Client: My target is a TonB C-terminal domain-containing protein from Flavobacterium: MKIIYTVLFCCVTLFVKAQETNQPTEIIESTYSLASLEEKPEFPGGISEFYKYIGQNFKAPKDKKFPGGRVIVSFVIEKDGSVTEVKILKDCGFGTAEEAKRVLLNCPKWKPATQKNVPVRCQFGLPIALAAN

My starting antibody Fv is: VH: QVQLVESGGGLVQPGRSLRLSCAASGFKLSITAMHWVRQVPGKGLEWVSGILQIRNRKVYADFVKGRFTIARDNAKNSLFLQMNSLRAEDTALYYCAKEPDFGYNFHYGMDVWGQGTTVTVSS VL: AIQMTQSPSSLSASVGDRVTITCRTSQTIKDDLNWYQQKPGKAPKLLIYDSKNLQSGVPSRFSGSGYGTDFTLTISSLQPEDFATYFCQQEKDIPLAFGQGTKVEIK

Modelled complex:
């Protein structure tokens, strides 16, 4: 009788854990827009250093036919300051979308945004204008 | 609010030089793509030059390459256009314009313009 | 560089008229086309970005459409404040380029 209750309790806990894994609570946290935040996220040394990081690490296309253009990216700054969820909203071809994604996913950790002194996820957007070759 | 104010226009002789300034307020010019656009009275708009966010890449229309230089002074939050070897065809109203800032605005277009400064090149 | 051609160069219209302006490009720019309004003595004002999106504060009587090489700006019911010159502008490639403009005049 004790063994049957222990096995049944383990089956219930496994089912509840599996159901909780399928519940969106842990994987769907609020993502704040920059405009709604009390304390905005900050790149180490400020936003000028972020653009410097991009410029130093972004490998421009070498193809002489590259006409220039704009890549527009969206990403999330996580509660720990890491950059995730990089999405390309506008692409100008020649591998620039993939390069933008690579550079952003490898950037140094940000100081995360806070709301009422609690770290929160923040959505960010970035237009990257590239010159023709 | 966000504002752009051009200055430095005037009357100059052909072959001479002039430097236009654009003072920005309400946003950080150093991280914003900026442009110069000119207009001959009664005619269309012509893109002249731009300075991009990444590495301060400077781009020019073909008709001004080698004569004009775009620059910015981040300490003064100002954009400049150095115009050398001026020609009568450079006579126009010169506008300073900005693209949307990062972080909030994910769209194209020049969303804020100054009122322009007039350059007249004549003997 | 991408060539931009607007049609018509000018038009006369009355208050309440439906106005259609077209912009054609020499090569595909996908949806990377903006529309500007300019009134006499004033700087251009952004109306439409990315072919069809209204800039904040622009009246809903303005609409844009198109993809590729052919684009349209429509004013569904012309108002007195809409008499102006309208410019298309491509933002696909650098150097940037404007159309030659369309002047909308009172009839």
């Amino acid at each position: 009788m004790k063994i049957i209750y222990t096995v049944l309790f383990c089956c219930v806990t496994l089912f509840v854990k599996a159901q909780e894994t399928n519940q969106p609570t842990e994987i769907i946290e609020s993502t704040y827009s920059l405009a709604s935040l009390e304390e905005k996220p900050e790149f180490p040394g400020g936003i000028s250093e972020f653009y410097k990081y991009i410029g130093q690490n972004f490998k421009a296309p070498k193809d002489k036919k590259f006409p220039g253009g704009r890549v527009i990216v969206s990403f999330v700054i996580e509660k720990d300051g890491s950059v995730t969820e990089v999405k390309i909203l506008k692409d100008c071809g020649f591998g620039t979308a993939e390069e933008a994604k690579r550079v952003l996913l490898n950037c140094p950790k940000w100081k995360p945004a806070t709301q009422k002194n609690v770290p929160v996820r923040c959505q960010f957007g970035l237009p990257i204008a590239l010159a023709a070759n | 609010q966000v504002q752009l104010v051009e200055s430095g226009g005037g009357l100059v002789q052909p072959g001479r030089s002039l430097r236009l300034s654009c003072a920005a307020s309400g946003f950080k010019l150093s991280i914003t793509a900026m442009h110069w656009v000119r207009q001959v009275p009664g005619k269309g708009l012509e893109w002249v030059s731009g300075i991009l966010q990444i590495r301060n890449r400077k781009v020019y229309a073909d008709f001004v390459k080698g004569r004009f230089t775009i620059a910015r002074d981040n300490a003064k939050n100002s954009l400049f256009l150095q115009m050398n070897s001026l020609r009568a065809e450079d006579t126009a109203l010169y506008y300073c314009a900005k693209e949307p800032d990062f972080g909030y605005n994910f769209h194209y277009g020049m969303d804020v313009w100054g009122q322009g400064t007039t350059v007249t090149v004549s003997s | 560089a991408i060539q931009m051609t607007q049609s018509p160069s000018s038009l006369s219209a009355s208050v309440g008229d439906r106005v259609t302006i077209t912009c054609r490009t020499s090569q595909t720019i996908k949806d990377d086309l903006n529309w500007y309004q300019q009134k006499p003595g004033k700087a251009p004002k952004l109306l439409i970005y990315d072919s069809k999106n209204l800039q904040s504060g622009v009246p809903s009587r303005f609409s844009g459409s198109g993809y590729g090489t052919d684009f349209t700006l429509t004013i569904s019911s012309l108002q007195p404040e809409d008499f102006a010159t309208y410019f298309c502008q491509q933002e696909k490639d650098i150097p940037l380029a404007f159309g030659q403009g369309t002047k909308v005049e009172i009839k």

Consultant: All the structures and binding outcomes here are computer predictions, not measurements.

Client: Numbering each chain sequentially, could heavy-chain Q53W and F106I with light-chain L96Y cost the binder some grip?

Consultant: Yes, the predicted grip loosens. These sit in CDR-H2, CDR-H3 and CDR-L3, respectively. Neither this design nor the start docks convincingly, so contacts cannot explain the loss. The start remains the incumbent.

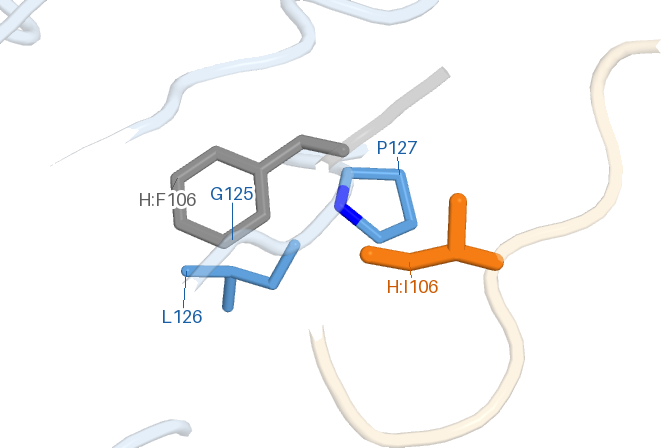
Heavy-chain F106I near target G125, L126 and P127, with the old binder overlaid on the new pose, the old side chain gray, the new orange and target residues blue. Only one of the repeated predictions is pictured each time, with dashes for its possible hydrogen bonds; only those that persist from model to model count as bonds in the text.

Client: What would you expect from heavy-chain F106Y alone?

Consultant: Expect weaker binding, likely. The substitution keeps the aromatic ring and adds a hydroxyl, but there is still no reliable pose to interpret. We drop it.

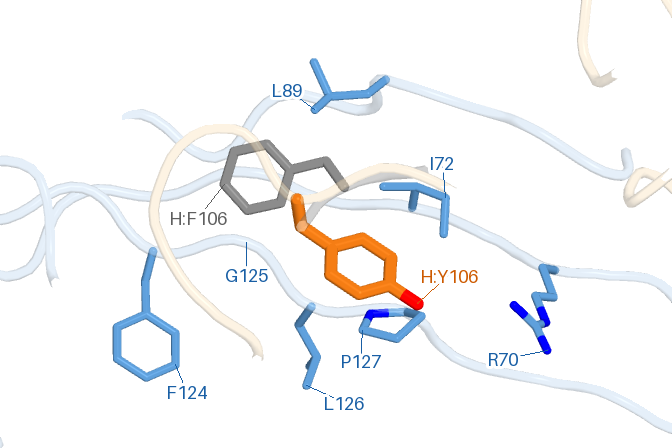
Heavy-chain F106Y with target residues including I72, G125 and P127.

Client: If heavy-chain I31Y were the only difference, would binding remain the same?

Consultant: No, it is predicted to decrease. A larger, aromatic side chain in CDR-H1 leaves the docking uncertain, so the cause is unclear. The start stands.

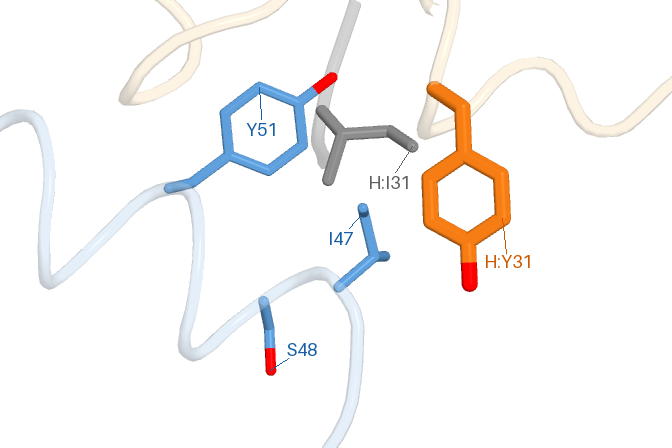
Heavy-chain I31Y with target I47, S48 and Y51.

Client: Is heavy-chain L52F with I54G worth synthesizing for tighter binding?

Consultant: No, it is predicted to bind worse. CDR-H2 gains a ring and loses a branched side chain, again without a settled pose. Neither substitution is kept.

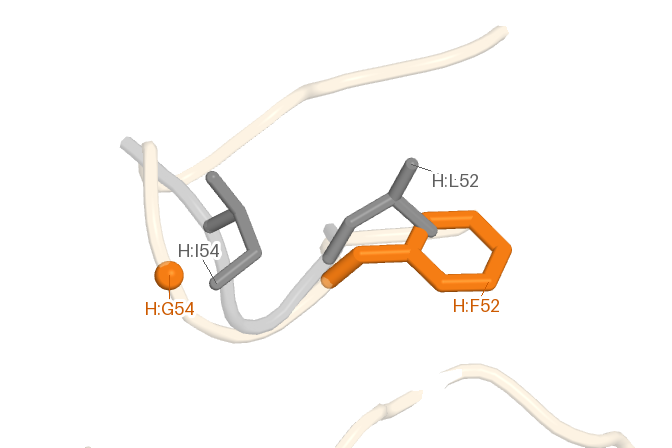
Heavy-chain I54G and L52F, with the old binder overlaid on the new pose and no target residue near enough to draw.

Client: Could heavy-chain Y104E weaken the hold?

Consultant: No, the modelled grip tightens. Where the tyrosine design has no dependable pose, this CDR-H3 glutamate rests against target S33. A flexible polar side chain may fit there more easily than a ring. This becomes the incumbent.

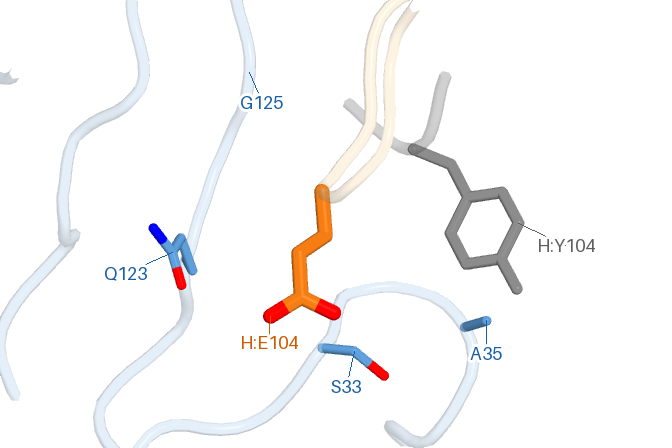
Heavy-chain Y104E with target S33, A35, Q123 and G125.

Client: What should I expect from heavy-chain F106V?

Consultant: Expect much stronger binding. Phenylalanine lies against target I72 and P127; valine keeps both and adds G125. I infer that a compact hydrophobic group lets CDR-H3 sit closer to these strands. Heavy-chain L52 and Y108 also gain target A131 and K90, respectively, and light-chain D93 meets target P67. Heavy-chain Q53 loses a hydrogen bond to target Y51, and light-chain D32 its packing with target K90. We carry V106 forward.

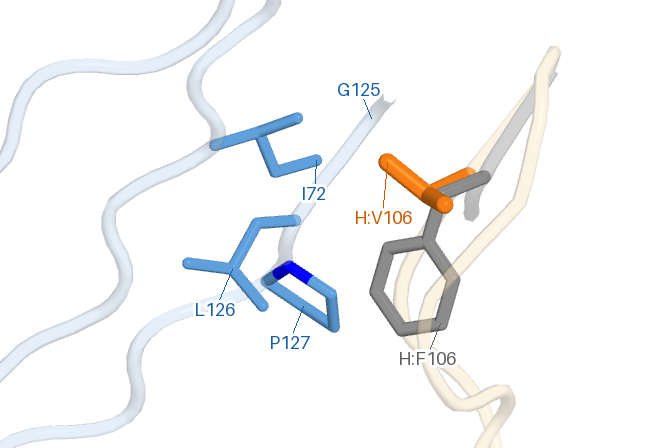
Heavy-chain F106V with target I72, G125, L126 and P127.

Client: With heavy-chain G103Q and Y108N, would binding stay the same?

Consultant: No, predicted binding falls sharply. In CDR-H3, G103 makes a backbone-to-backbone hydrogen bond with target G125; glutamine loses it and only grazes target L34. Y108 packs against target R70, I72, K90 and P127 and bonds to the target backbone, whereas asparagine offers just a hydrogen bond to R70. Glycine may permit a close backbone approach, but either substitution could be responsible. Both are dropped.

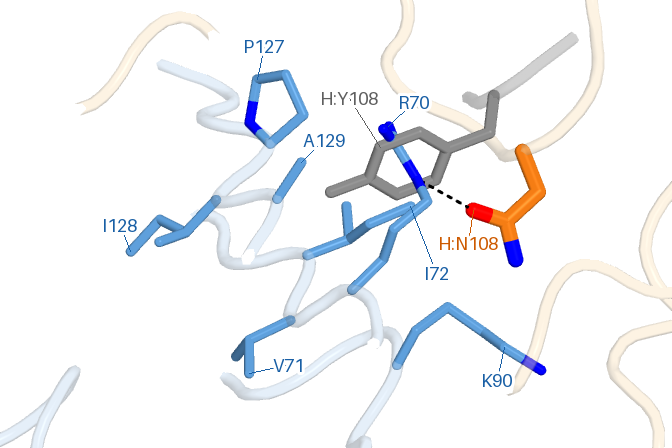
Heavy-chain Y108N with target residues including R70, I72, K90 and P127.

Client: Is heavy-chain F102A with light-chain D32N and I94T worth making?

Consultant: Yes, likely, as predicted binding improves. In CDR-H3, F102 contacts target L34, I47 and F124, while alanine nestles against F124 and L126. In CDR-L1, N32 trades a salt bridge with target K90 for a hydrogen bond. CDR-L3 position 94 touches the target lightly either way, and heavy-chain E104 leaves target S33. Less bulk may help, but no substitution can take sole credit. All three enter the incumbent.

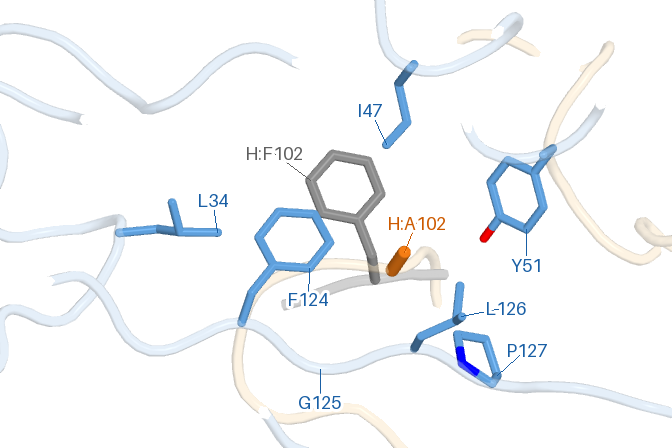
Heavy-chain F102A with target residues including L34, I47, F124 and L126.

Client: Could heavy-chain Q53H cost some grip?

Consultant: Yes, the computed grip loosens. Histidine keeps glutamine's contact with target Y51 and adds packing and a hydrogen bond at target P127, while light-chain D93 loses target P67. The contacts do not clearly explain the decline: more of them need not mean a better design. Q53 stays.

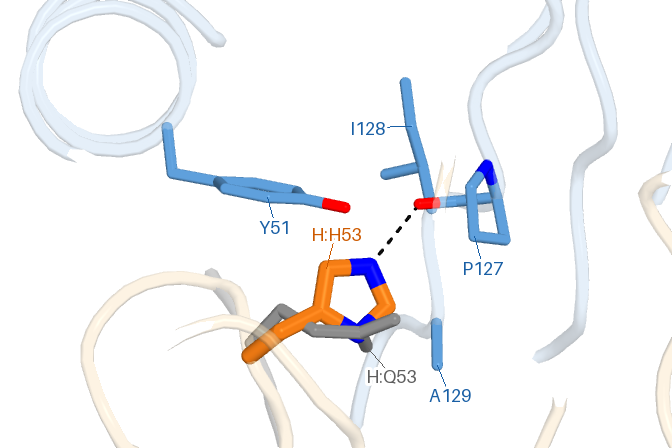
Heavy-chain Q53H with target Y51, P127, I128 and A129.

Client: What would you expect from heavy-chain E104Q?

Consultant: Expect roughly unchanged binding. Both side chains lie against target L34 and A35, in a helix, and hydrogen-bond to the A35 backbone. The charge therefore seems dispensable. The incumbent keeps E104.

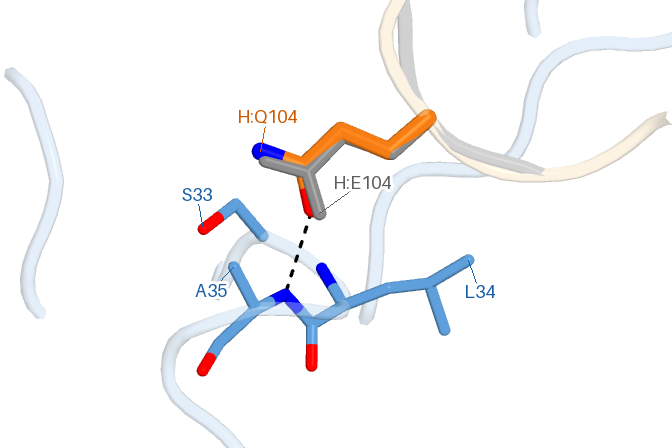
Heavy-chain E104Q with target S33, L34 and A35.

Client: If only heavy-chain S30D differed, would binding remain the same?

Consultant: Yes, about the same in the predictions. This CDR-H1 serine has no consistent partner, and aspartate merely brushes target S48, suggesting a peripheral position. We retain serine.

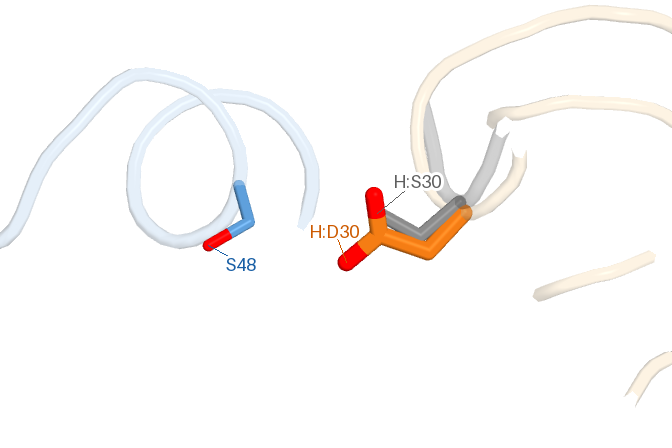
Heavy-chain S30D with target S48.

Client: Is heavy-chain I31T with Y108A worth synthesizing?

Consultant: Yes, it is predicted to bind better. Threonine preserves isoleucine's packing against target I47, S48 and Y51. Alanine gives up tyrosine's broad strand contacts and hydrogen bonds, retaining only target K90. Meanwhile, heavy-chain E99 gains a salt bridge with target R70, L52 reaches target L130 and A102 reaches target I47, although light-chain D31 loses its salt bridge with K90.

Removing the ring may open access to R70, but the substitutions are not separated. Tyrosine is evidently dispensable here, which casts more suspicion on G103Q in the earlier pair. This is the new incumbent.

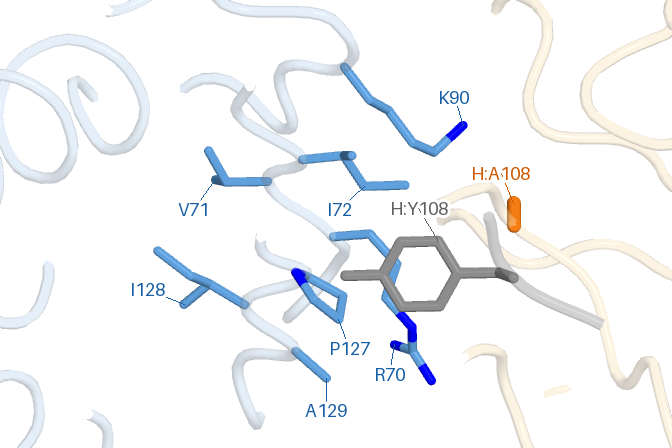
Heavy-chain Y108A with target residues including R70, I72, K90 and P127.

Client: Could heavy-chain A102G loosen the grip?

Consultant: Yes, the predicted grip weakens. Alanine's methyl sits against target I47 and F124; glycine only skims F124 and nearby residues. Polar contacts gained elsewhere do not compensate. The methyl probably fills a small hydrophobic space or steadies the loop, so A102 stays.

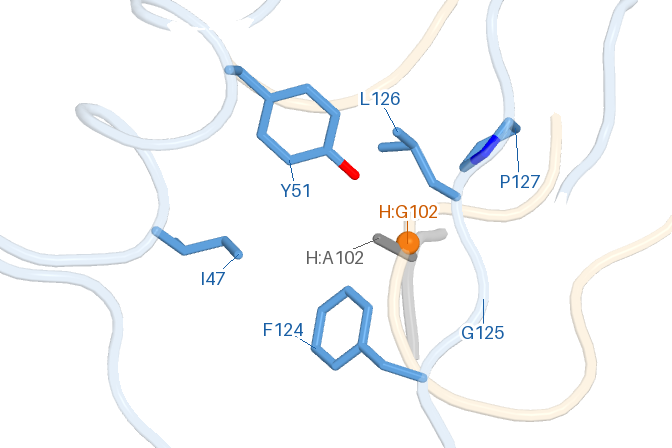
Heavy-chain A102G with target residues including I47, Y51 and F124.

Client: What should I expect from heavy-chain L52M with E104D?

Consultant: Expect about the same binding. Methionine keeps target A129 but loses leucine's contacts with L130 and A131. Aspartate shifts toward target S33 and hydrogen-bonds to the backbone of both L34 and A35, while heavy-chain Q53 gains bonds to the target backbone. Gains and losses may cancel. The incumbent stands.

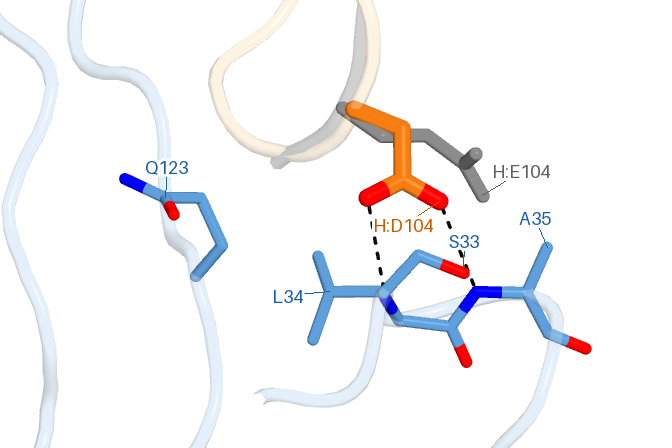
Heavy-chain E104D with target S33, L34, A35 and Q123.

Client: Would binding stay the same with heavy-chain V106Y and light-chain K92T?

Consultant: No, it is predicted to drop steeply. Tyrosine keeps target I72 and G125 and adds L89 and L126, but loses valine's contact with P127. CDR-L3 position 92 only skirts target G68 and G69 with either residue. Bulk at 106 is the likelier cause, given the earlier aromatic designs, though K92T may contribute. Neither is kept.

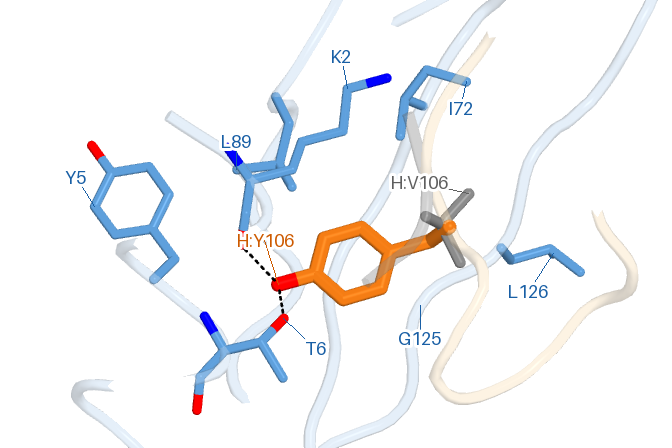
Heavy-chain V106Y with target residues including I72, L89, G125 and L126.

Client: Is heavy-chain K28R worth making for tighter binding?

Consultant: Probably not; predicted binding looks unchanged. This CDR-H1 lysine glances off target S48, and arginine off target I47. Both are positive and marginal to the interface. K28 stays.

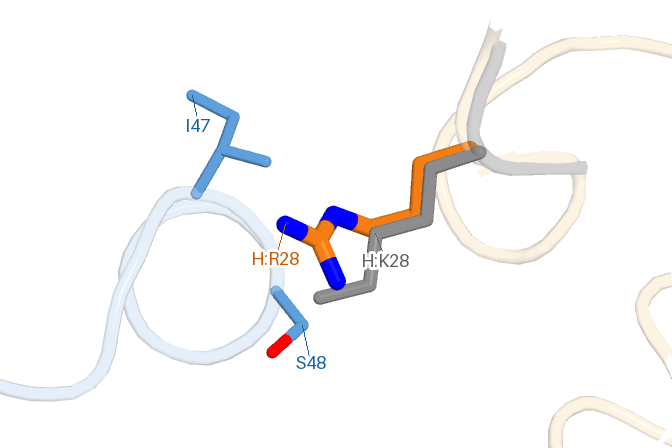
Heavy-chain K28R with target I47 and S48.

Client: Which design is best overall?

Consultant: The incumbent, with heavy-chain I31T, F102A, Y104E, F106V and Y108A, and light-chain D32N and I94T. It has a confidently modelled interface and far better predicted binding than the start: VH: QVQLVESGGGLVQPGRSLRLSCAASGFKLSTTAMHWVRQVPGKGLEWVSGILQIRNRKVYADFVKGRFTIARDNAKNSLFLQMNSLRAEDTALYYCAKEPDAGENVHAGMDVWGQGTTVTVSS VL: AIQMTQSPSSLSASVGDRVTITCRTSQTIKDNLNWYQQKPGKAPKLLIYDSKNLQSGVPSRFSGSGYGTDFTLTISSLQPEDFATYFCQQEKDTPLAFGQGTKVEIK

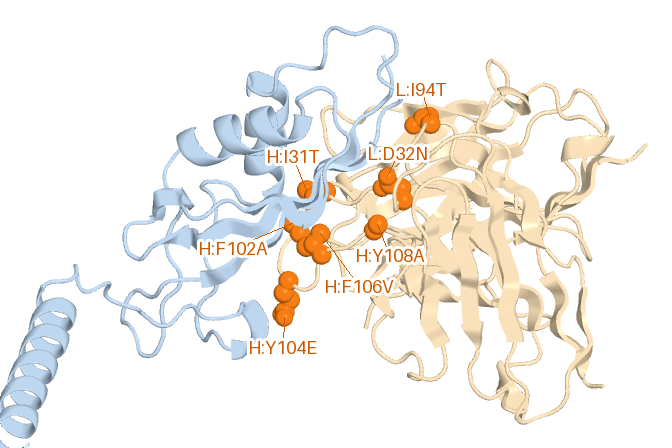
The final complex, with the target pale blue, the binder pale orange and side chains differing from the start as orange spheres.

Client: What does this target want from a binder?

Consultant: The predictions favor a compact CDR-H3 against the target's strands. On the heavy chain, that means a small hydrophobic residue at 106 for target I72, G125 and P127, alanine at 102 for target I47 and F124, and probably glycine at 103 for the backbone bond to G125. Position 104 suits a polar side chain, charged or neutral, that can bond to the target A35 backbone. Alanine suffices at 108.

Around this core, acidic and polar groups meet the target's positive charges: heavy-chain E99 and light-chain E91 pair with R70, and light-chain D50 and N32 engage K90. Heavy-chain T31, Q53 and I54 cover the helix bearing target Y51, heavy-chain L52 lies along target A129 to A131, and light-chain D93 and T94 hold target P67. Several of these are never varied, so their importance is inferred from the pose.

The predictions argue against aromatics at heavy-chain 106, tyrosine at 31 or 104, glycine at 102, histidine at 53 and, tentatively, a larger residue at 103. The substitutions at heavy-chain 28 and 30 offer little.